The binder covers a patch of 2-dehydro-3-deoxygalactonokinase from Pseudomonadota where strands bearing valine, isoleucine and tryptophan meet loops rich in proline and charged residues. The binder is a nanobody, numbered sequentially along its chain. All structures and binding effects described here come from computation rather than experiment.

Target sequence: MNIACLGWGSLIWKTEALPVEGSWLTDGPQVPIEFSRVSDGGELSTAICLNGATVPVLWARLATDSLPAACEALRQREQIPAERTDGVGRLVVGESATGPLSQWARQNQLDAVIWTALPPRFALLEGRTPSVEEAIAWLAGLRGEQQQHARDYIEQVPAQIDTPYRRAIKQQLGWG

Starting nanobody: EVQLVESGGGLVQAGGSLRLSCVASGITMNPNSLAWYRQPPGNERDWVATIRKKKITYADSVKGRFTVSRDNAKNTLYLQMNSLEPEDTATYYCWDITGIIWGQGTLVTVSS

Folding the sequences together gives this model.
């Protein structure tokens, strides 16, 4: 089974134990992404977002042929609690299902695709998408090392993840 | 691929009620990770409600008027909308928050 992982955030520069084969490729499928998830560490991370820009994301083949092992490796890398059943997205390429991700996967001879499926989050509410004003106010309100960490996150995301919030953050805070 | 189909929208007068449905096909609906969003005309999509496991959370603007429920046997998520106001006019989307692709939505128009 040929398995790939999609990436649009820290997996790219901090892959850790995720068994990526080779390097992260820059010609992945189009996915709507926005800097829309406030993490427990305070950074504003990328997430799949209905208001996000549709951008080519990154991807990498995994060195495992076991889909359960691939999903577990990603769950552990993301430090998602085992009881949280919604933190890892997956698609098994099927014979009858069609859509842009399935088509992209078939073109690349993939049997399955996985990704980090943590949603937008603001004010501790899963699914709540911050406005750009809320996002900028959050970042500007961080202090010390927490603010530096949040800035480093945004500046390390590959430039192809070019989103409205990223542009506004650069314009208003000078980050990036 | 995630395929979610919203239905039940329409024209309703202020103070009225509608029930929206969201049916999943090609996947088993994830009972822990579902949300409703709405897009008012000319605006961005706004979060309405999230259902994760047994906990349901609502945007302040709809709390007490809107109720989310689900029927896992039918792979269906519901949004009951009561005491509708003109500002509730929007295209309503359901979303499995782990999914990459969502449906076309269902239009709700609330006339004054």

Mutations always refer to the nanobody. Each design is made from the running best and compared with it.

## Serine at 50

What does T50→S do in CDR2? Predicted binding is greatly reduced. T50 hydrogen-bonds to the target's E126 backbone, whereas the mutant cannot be placed reliably. Serine keeps the hydroxyl, so the missing methyl may help fill the site or orient that bond.

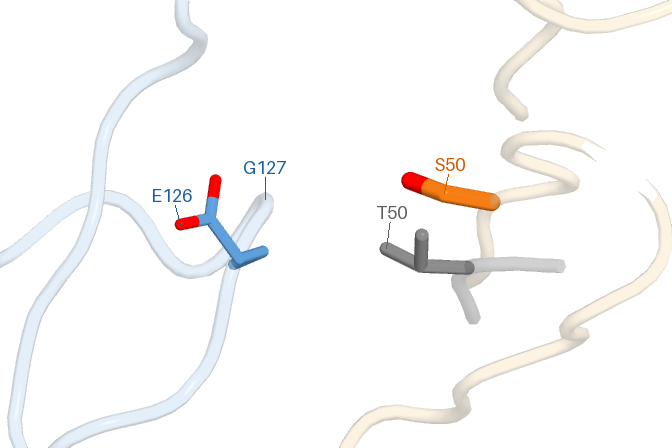
T50→S near target E126 and G127, with the old side chain gray, the new one orange and target residues blue. Throughout, dashed lines are the polar contacts of just the one model drawn; the text goes by what most predictions agree on, which may be fewer bonds.

## Glycine at 31

How does P31→G in CDR1 fare? It is predicted to be advantageous and becomes the running best. Proline makes no steady contact, while glycine grazes target T85. The backbone of binder S33 gains a hydrogen bond to target D86, although binder R52 loses its salt bridge there. Removing the proline ring probably lets the loop settle closer.

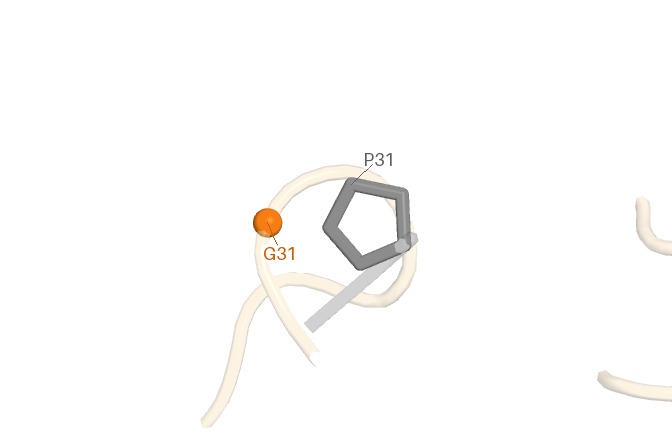
P31→G, with the old binder laid onto the new pose and no target residue near enough to draw.

## Positions 50, 57 and 97

What happens when T50→N and T57→K in CDR2 join I97→V in CDR3? They are predicted to diminish binding sharply. The original residues meet target E126, L125 and P119, respectively, but the mutant has no dependable binding geometry. Blame cannot be assigned to one mutation.

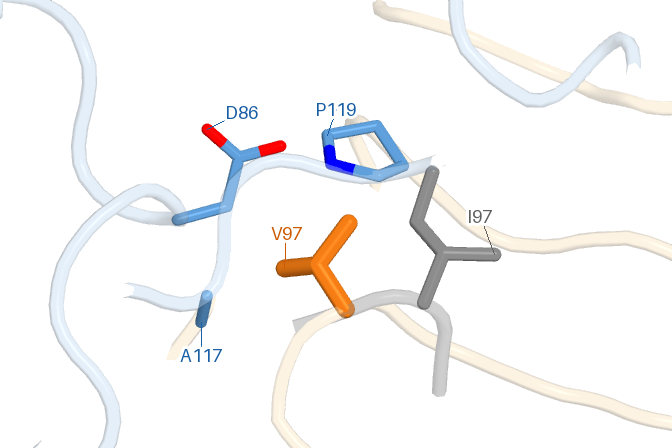
I97→V near target D86, A117 and P119.

## Threonine at 52

Does R52→T in CDR2 matter? Predicted binding is essentially unchanged, and the running best stays. Arginine sits near the similarly charged target R84, while threonine makes no steady contact. Relief of that repulsion may be offset by binder K53 losing its hydrogen bond to the target's E83 backbone.

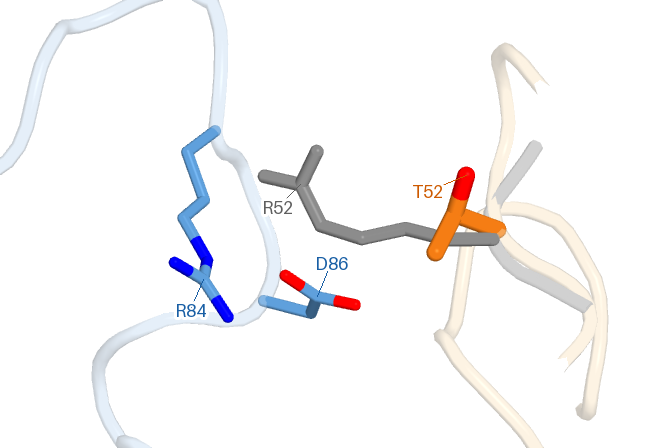
R52→T near target R84 and D86.

## Serine at 99

What follows from G99→S in CDR3? It is computed to be unfavorable. Both residues only brush target I48 and W115. Elsewhere, binder Y37 and T50 find new hydrogen bonds, while S33 loses its backbone bond to target D86. The local contacts do not explain the decline.

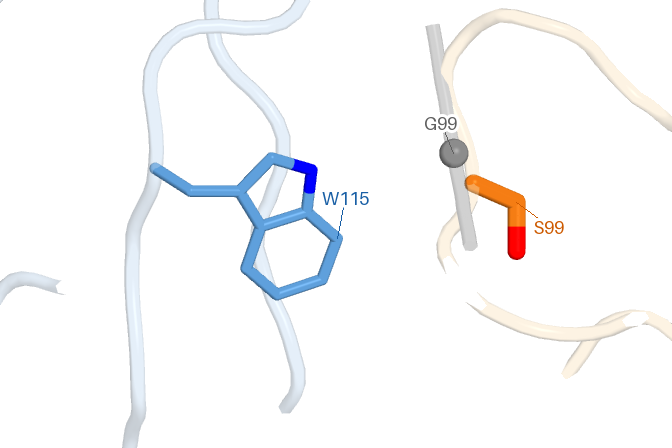
G99→S near target W115.

## Isoleucine at 98

How does CDR3 respond to T98→I? The mutation is predicted to destabilize the complex. Isoleucine keeps threonine's contact with target D86 and its backbone hydrogen bond to W115, but loses touch with A117. A larger, nonpolar group may fit poorly beside the aspartate.

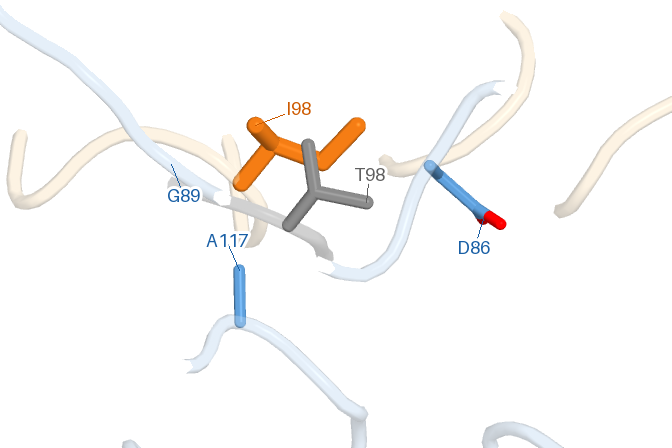
T98→I near target D86, G89 and A117.

## Valine at 50

What is the effect of T50→V? Predicted binding is reduced. Valine rests against target G127 but cannot make threonine's side-chain hydrogen bond to the E126 backbone. Since serine fares worse still, both the branched shape and the hydroxyl seem to matter.

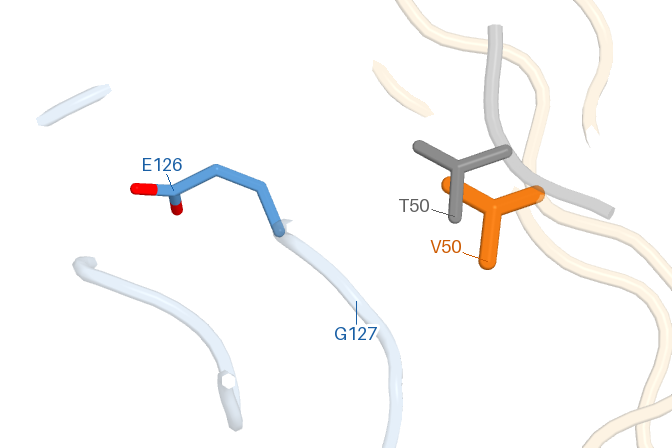
T50→V near target E126 and G127.

## Positions 33, 97 and 99

What do S33→R in CDR1 and I97→V and G99→L in CDR3 do together? They are predicted to be very damaging. Originally, S33 hydrogen-bonds to target D86, I97 contacts P119, and binder G99 skims I48 and W115. The mutant's placement is uncertain. Crowding by arginine or leucine is plausible, but no mutation is isolated.

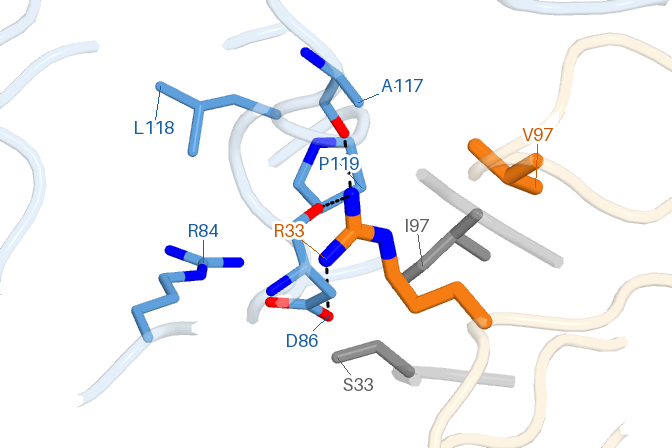
S33→R and I97→V near target R84, D86 and A117 to P119.

## Positions 29, 33 and 98

How do M29→I and S33→T in CDR1 fare alongside T98→N? The set is predicted to be tolerated, without displacing the running best. Neither residue at 29 steadily contacts the target. T33 preserves serine's hydrogen bonding to target D86, and N98 retains contacts with D86 and W115 while losing A117. Modest polar replacements appear to fit, at least together.

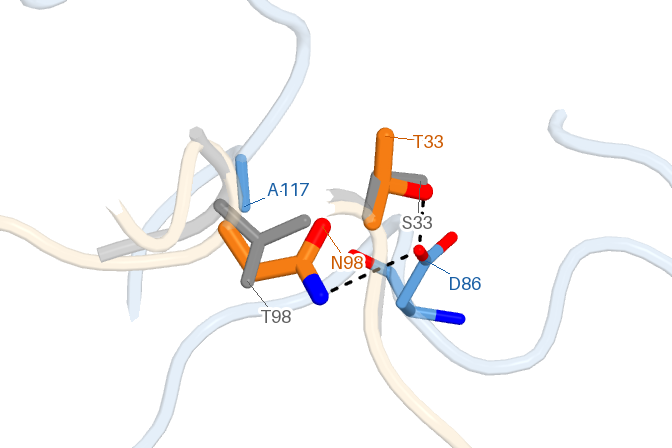
T98→N and S33→T near target D86 and A117.

## Asparagine at 97

What does I97→N bring? It is predicted to boost binding greatly and becomes the running best. Asparagine keeps isoleucine's contact with target P119 and also reaches I48. The backbone of binder G31 gains a hydrogen bond to target T85, although S33 loses its backbone bond to D86. An amide may suit the nearby loop backbone better than a hydrocarbon does, but the contacts only partly explain so large a gain.

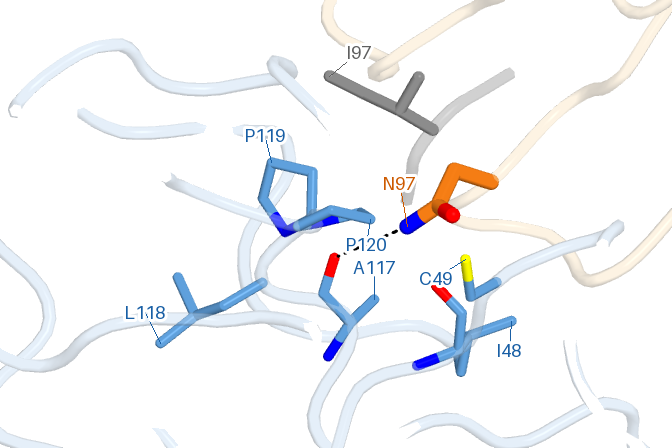
I97→N near target I48, C49 and A117 to P120.

## Arginine at 98

What comes of T98→R? It is computed to be highly unfavorable. Arginine retains threonine's contacts with target D86, W115 and A117 and adds G89. However, the nanobody shifts, and binder G31 loses its bond to target T85. Accommodating the long side chain probably costs more than the added contact returns.

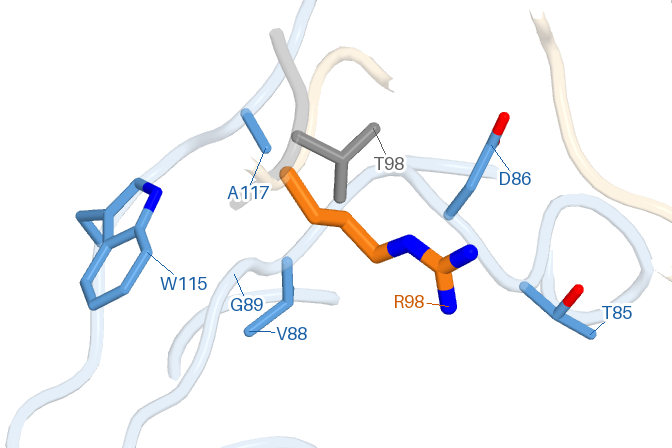
T98→R near target T85, D86, V88, G89, W115 and A117.

## Leucine at 100

Does I100→L in CDR3 make a difference? It is predicted to diminish binding. Both isomers lie against target V31, I48 and W115, but binder N97 now loses contact with I48. The position of the branch apparently affects how the loop sits on this hydrophobic patch.

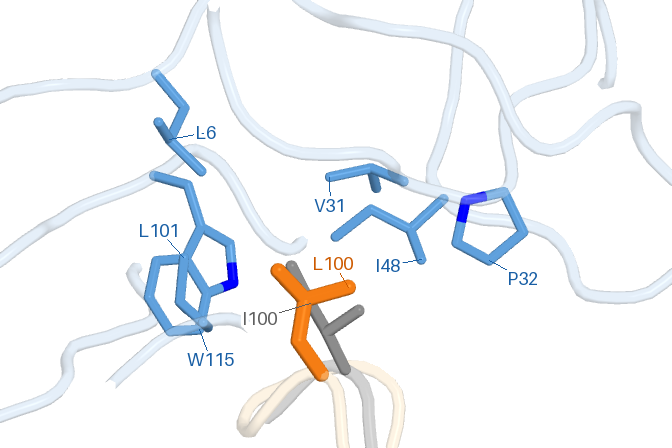
I100→L near target L6, V31, P32, I48, L101 and W115.

## Lysine at 33

What does S33→K do? It is predicted to destabilize the complex severely. Serine touches target P119 in the running best, while the lysine variant finds no reliable position. Lysine might be expected to pair with target D86, but its length probably exceeds the available room.

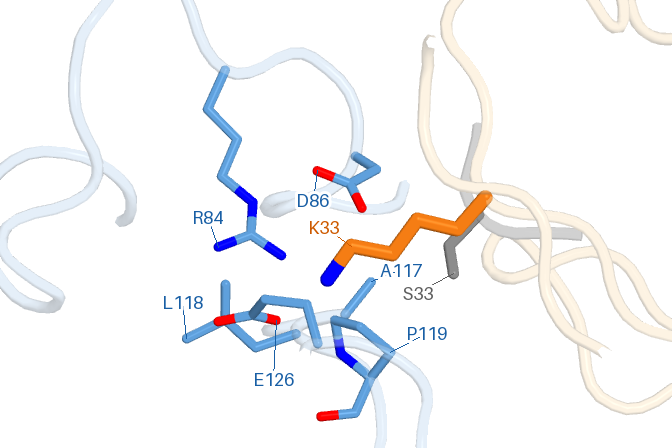
S33→K laid onto the earlier design's pose, near target R84, D86, A117 to P119 and E126.

## Positions 53, 98 and 99

What results from K53→E in CDR2 with T98→V and G99→E? Predicted binding is heavily reduced. The nanobody adopts a different pose. E53 lacks lysine's bond to the target's E83 backbone, and V98 leaves target D86, W115 and A117 for L91. E99 hydrogen-bonds to target G99, L101 and S102, where glycine only grazed W115. These new bonds apparently cannot replace the former fit, and individual effects remain unresolved.

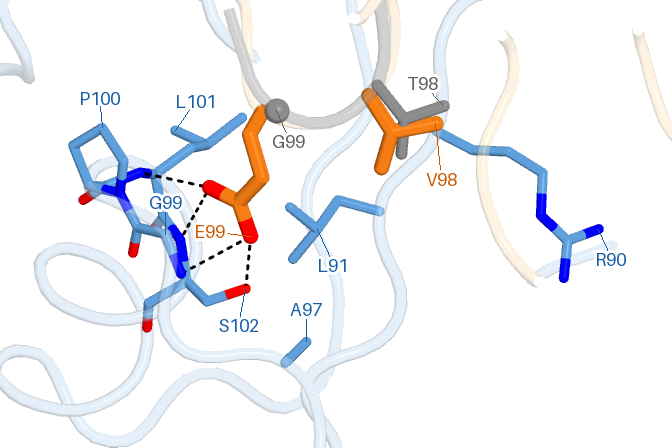
G99→E and T98→V near target R90, L91, A97 and G99 to S102, with the old binder laid onto the new pose.

## Valine at 100

How does I100→V fare? It is predicted to be damaging. Valine keeps contact with target W115 and meets L101, but loses V31 and I48. Binder N97 again parts from I48. Together with the leucine result, this suggests that both isoleucine's reach and its shape count.

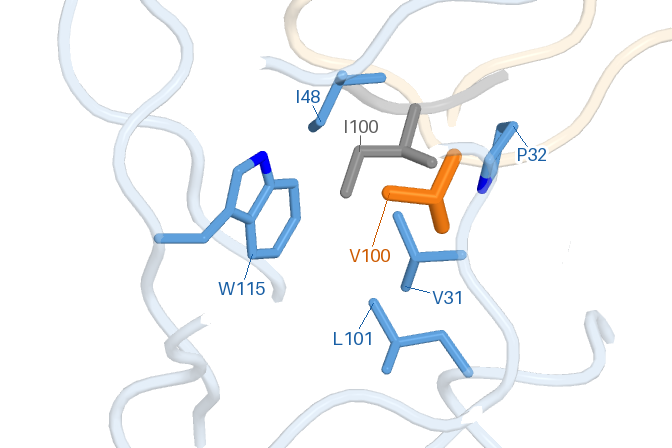
I100→V near target V31, P32, I48, L101 and W115.

## Lysine at 52

What is the consequence of R52→K? It is computed to be strongly unfavorable. In the running best, arginine again forms a salt bridge with target D86 and also lies snugly against it. Lysine keeps the bridge and the like charge near target R84, but loses the close fit. It may retain the repulsion with less compensation, though the size of the drop is hard to explain.

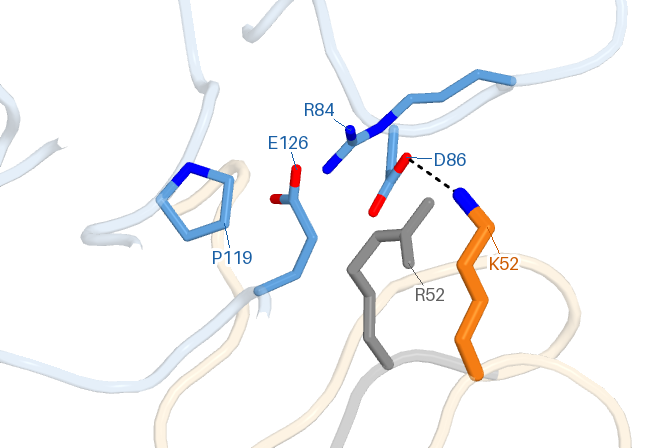
R52→K near target R84, D86, P119 and E126.

## Positions 32, 57 and 98

What happens with N32→R in CDR1, T57→I and T98→R? The combination is predicted to diminish binding greatly. R32 loses asparagine's light touch on target T85 and D86. I57 adds target G127 to the existing R128 contact, and R98 adds a hydrogen bond to the target's V88 backbone. Binder G31 nevertheless loses its bond to T85. Arginine at 98 is a likely contributor, given its behavior alone.

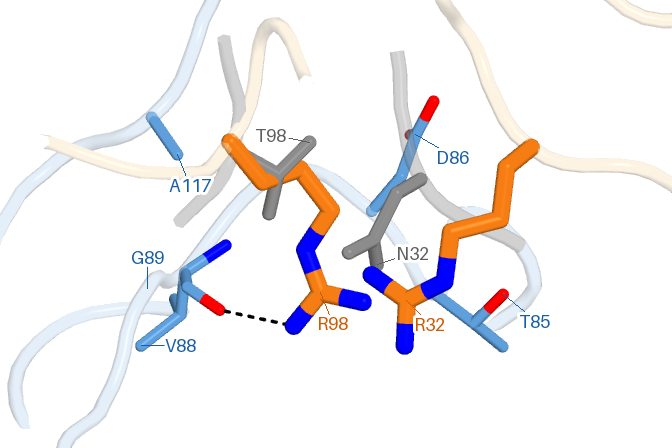
T98→R and N32→R near target T85, D86, V88, G89 and A117.

## Positions 52, 53 and 57

How does CDR2 fare with R52→T, K53→Y and T57→S? Predicted binding is improved, making this the running best. T52 gives up the salt bridge to target D86, escapes the like charge of R84 and touches E126. Y53 replaces lysine's bond to target E83 with contacts along E83, R84 and D86, plus a backbone hydrogen bond to D86. S57 stays against target R128 and gains a bond to the E126 backbone. Neutral polar groups seem to suit these mixed charges, but the credit belongs to the set.

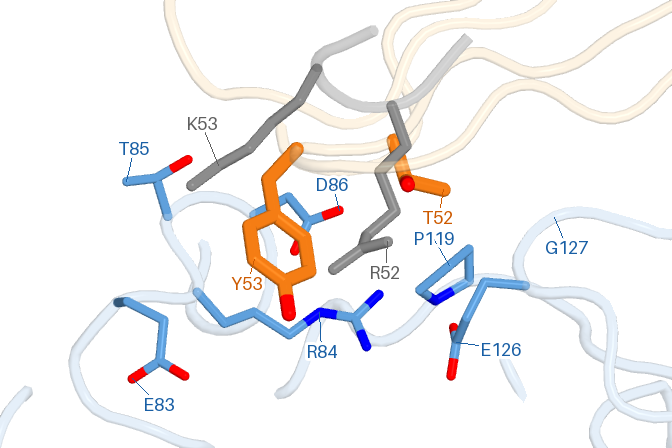
R52→T and K53→Y near target E83 to D86, P119, E126 and G127.

## What the target wants

The overall best design carries P31→G, R52→T, K53→Y, T57→S and I97→N. Its interface is modelled with confidence, and its predicted binding is far better than the starting nanobody's.

Final nanobody: EVQLVESGGGLVQAGGSLRLSCVASGITMNGNSLAWYRQPPGNERDWVATITYKKISYADSVKGRFTVSRDNAKNTLYLQMNSLEPEDTATYYCWDNTGIIWGQGTLVTVSS

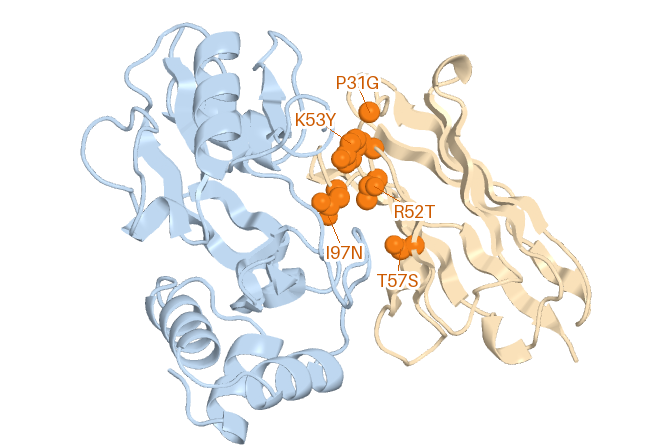
The final complex, with the target pale blue, the binder pale orange and side chains differing from the start as orange spheres.

The predictions favor a hydrophobic center, with binder I100 against target V31, I48 and W115, and W95 against P32, I48 and L50. Framework Y37, R45 and W102 also cover target L50, while W47 meets R128 and T129, though none of these aromatic or framework residues is varied.

Around that center, they favor mostly compact, uncharged residues. Binder G31, S33 and T98 fit the target's T85 and D86, and N97 contacts I48 while hydrogen-bonding to the A117 backbone. Binder T50 supplies a branched shape and a hydroxyl that now bonds to the target's G127 backbone. T52, Y53 and S57 are favored as a group across the charged loops.

The predictions argue against long, positively charged side chains at binder positions 33 and 98, isoleucine at 98, lysine at 52 and serine at 99. They also discourage seemingly conservative replacements for T50 and I100, where exact shape appears to matter.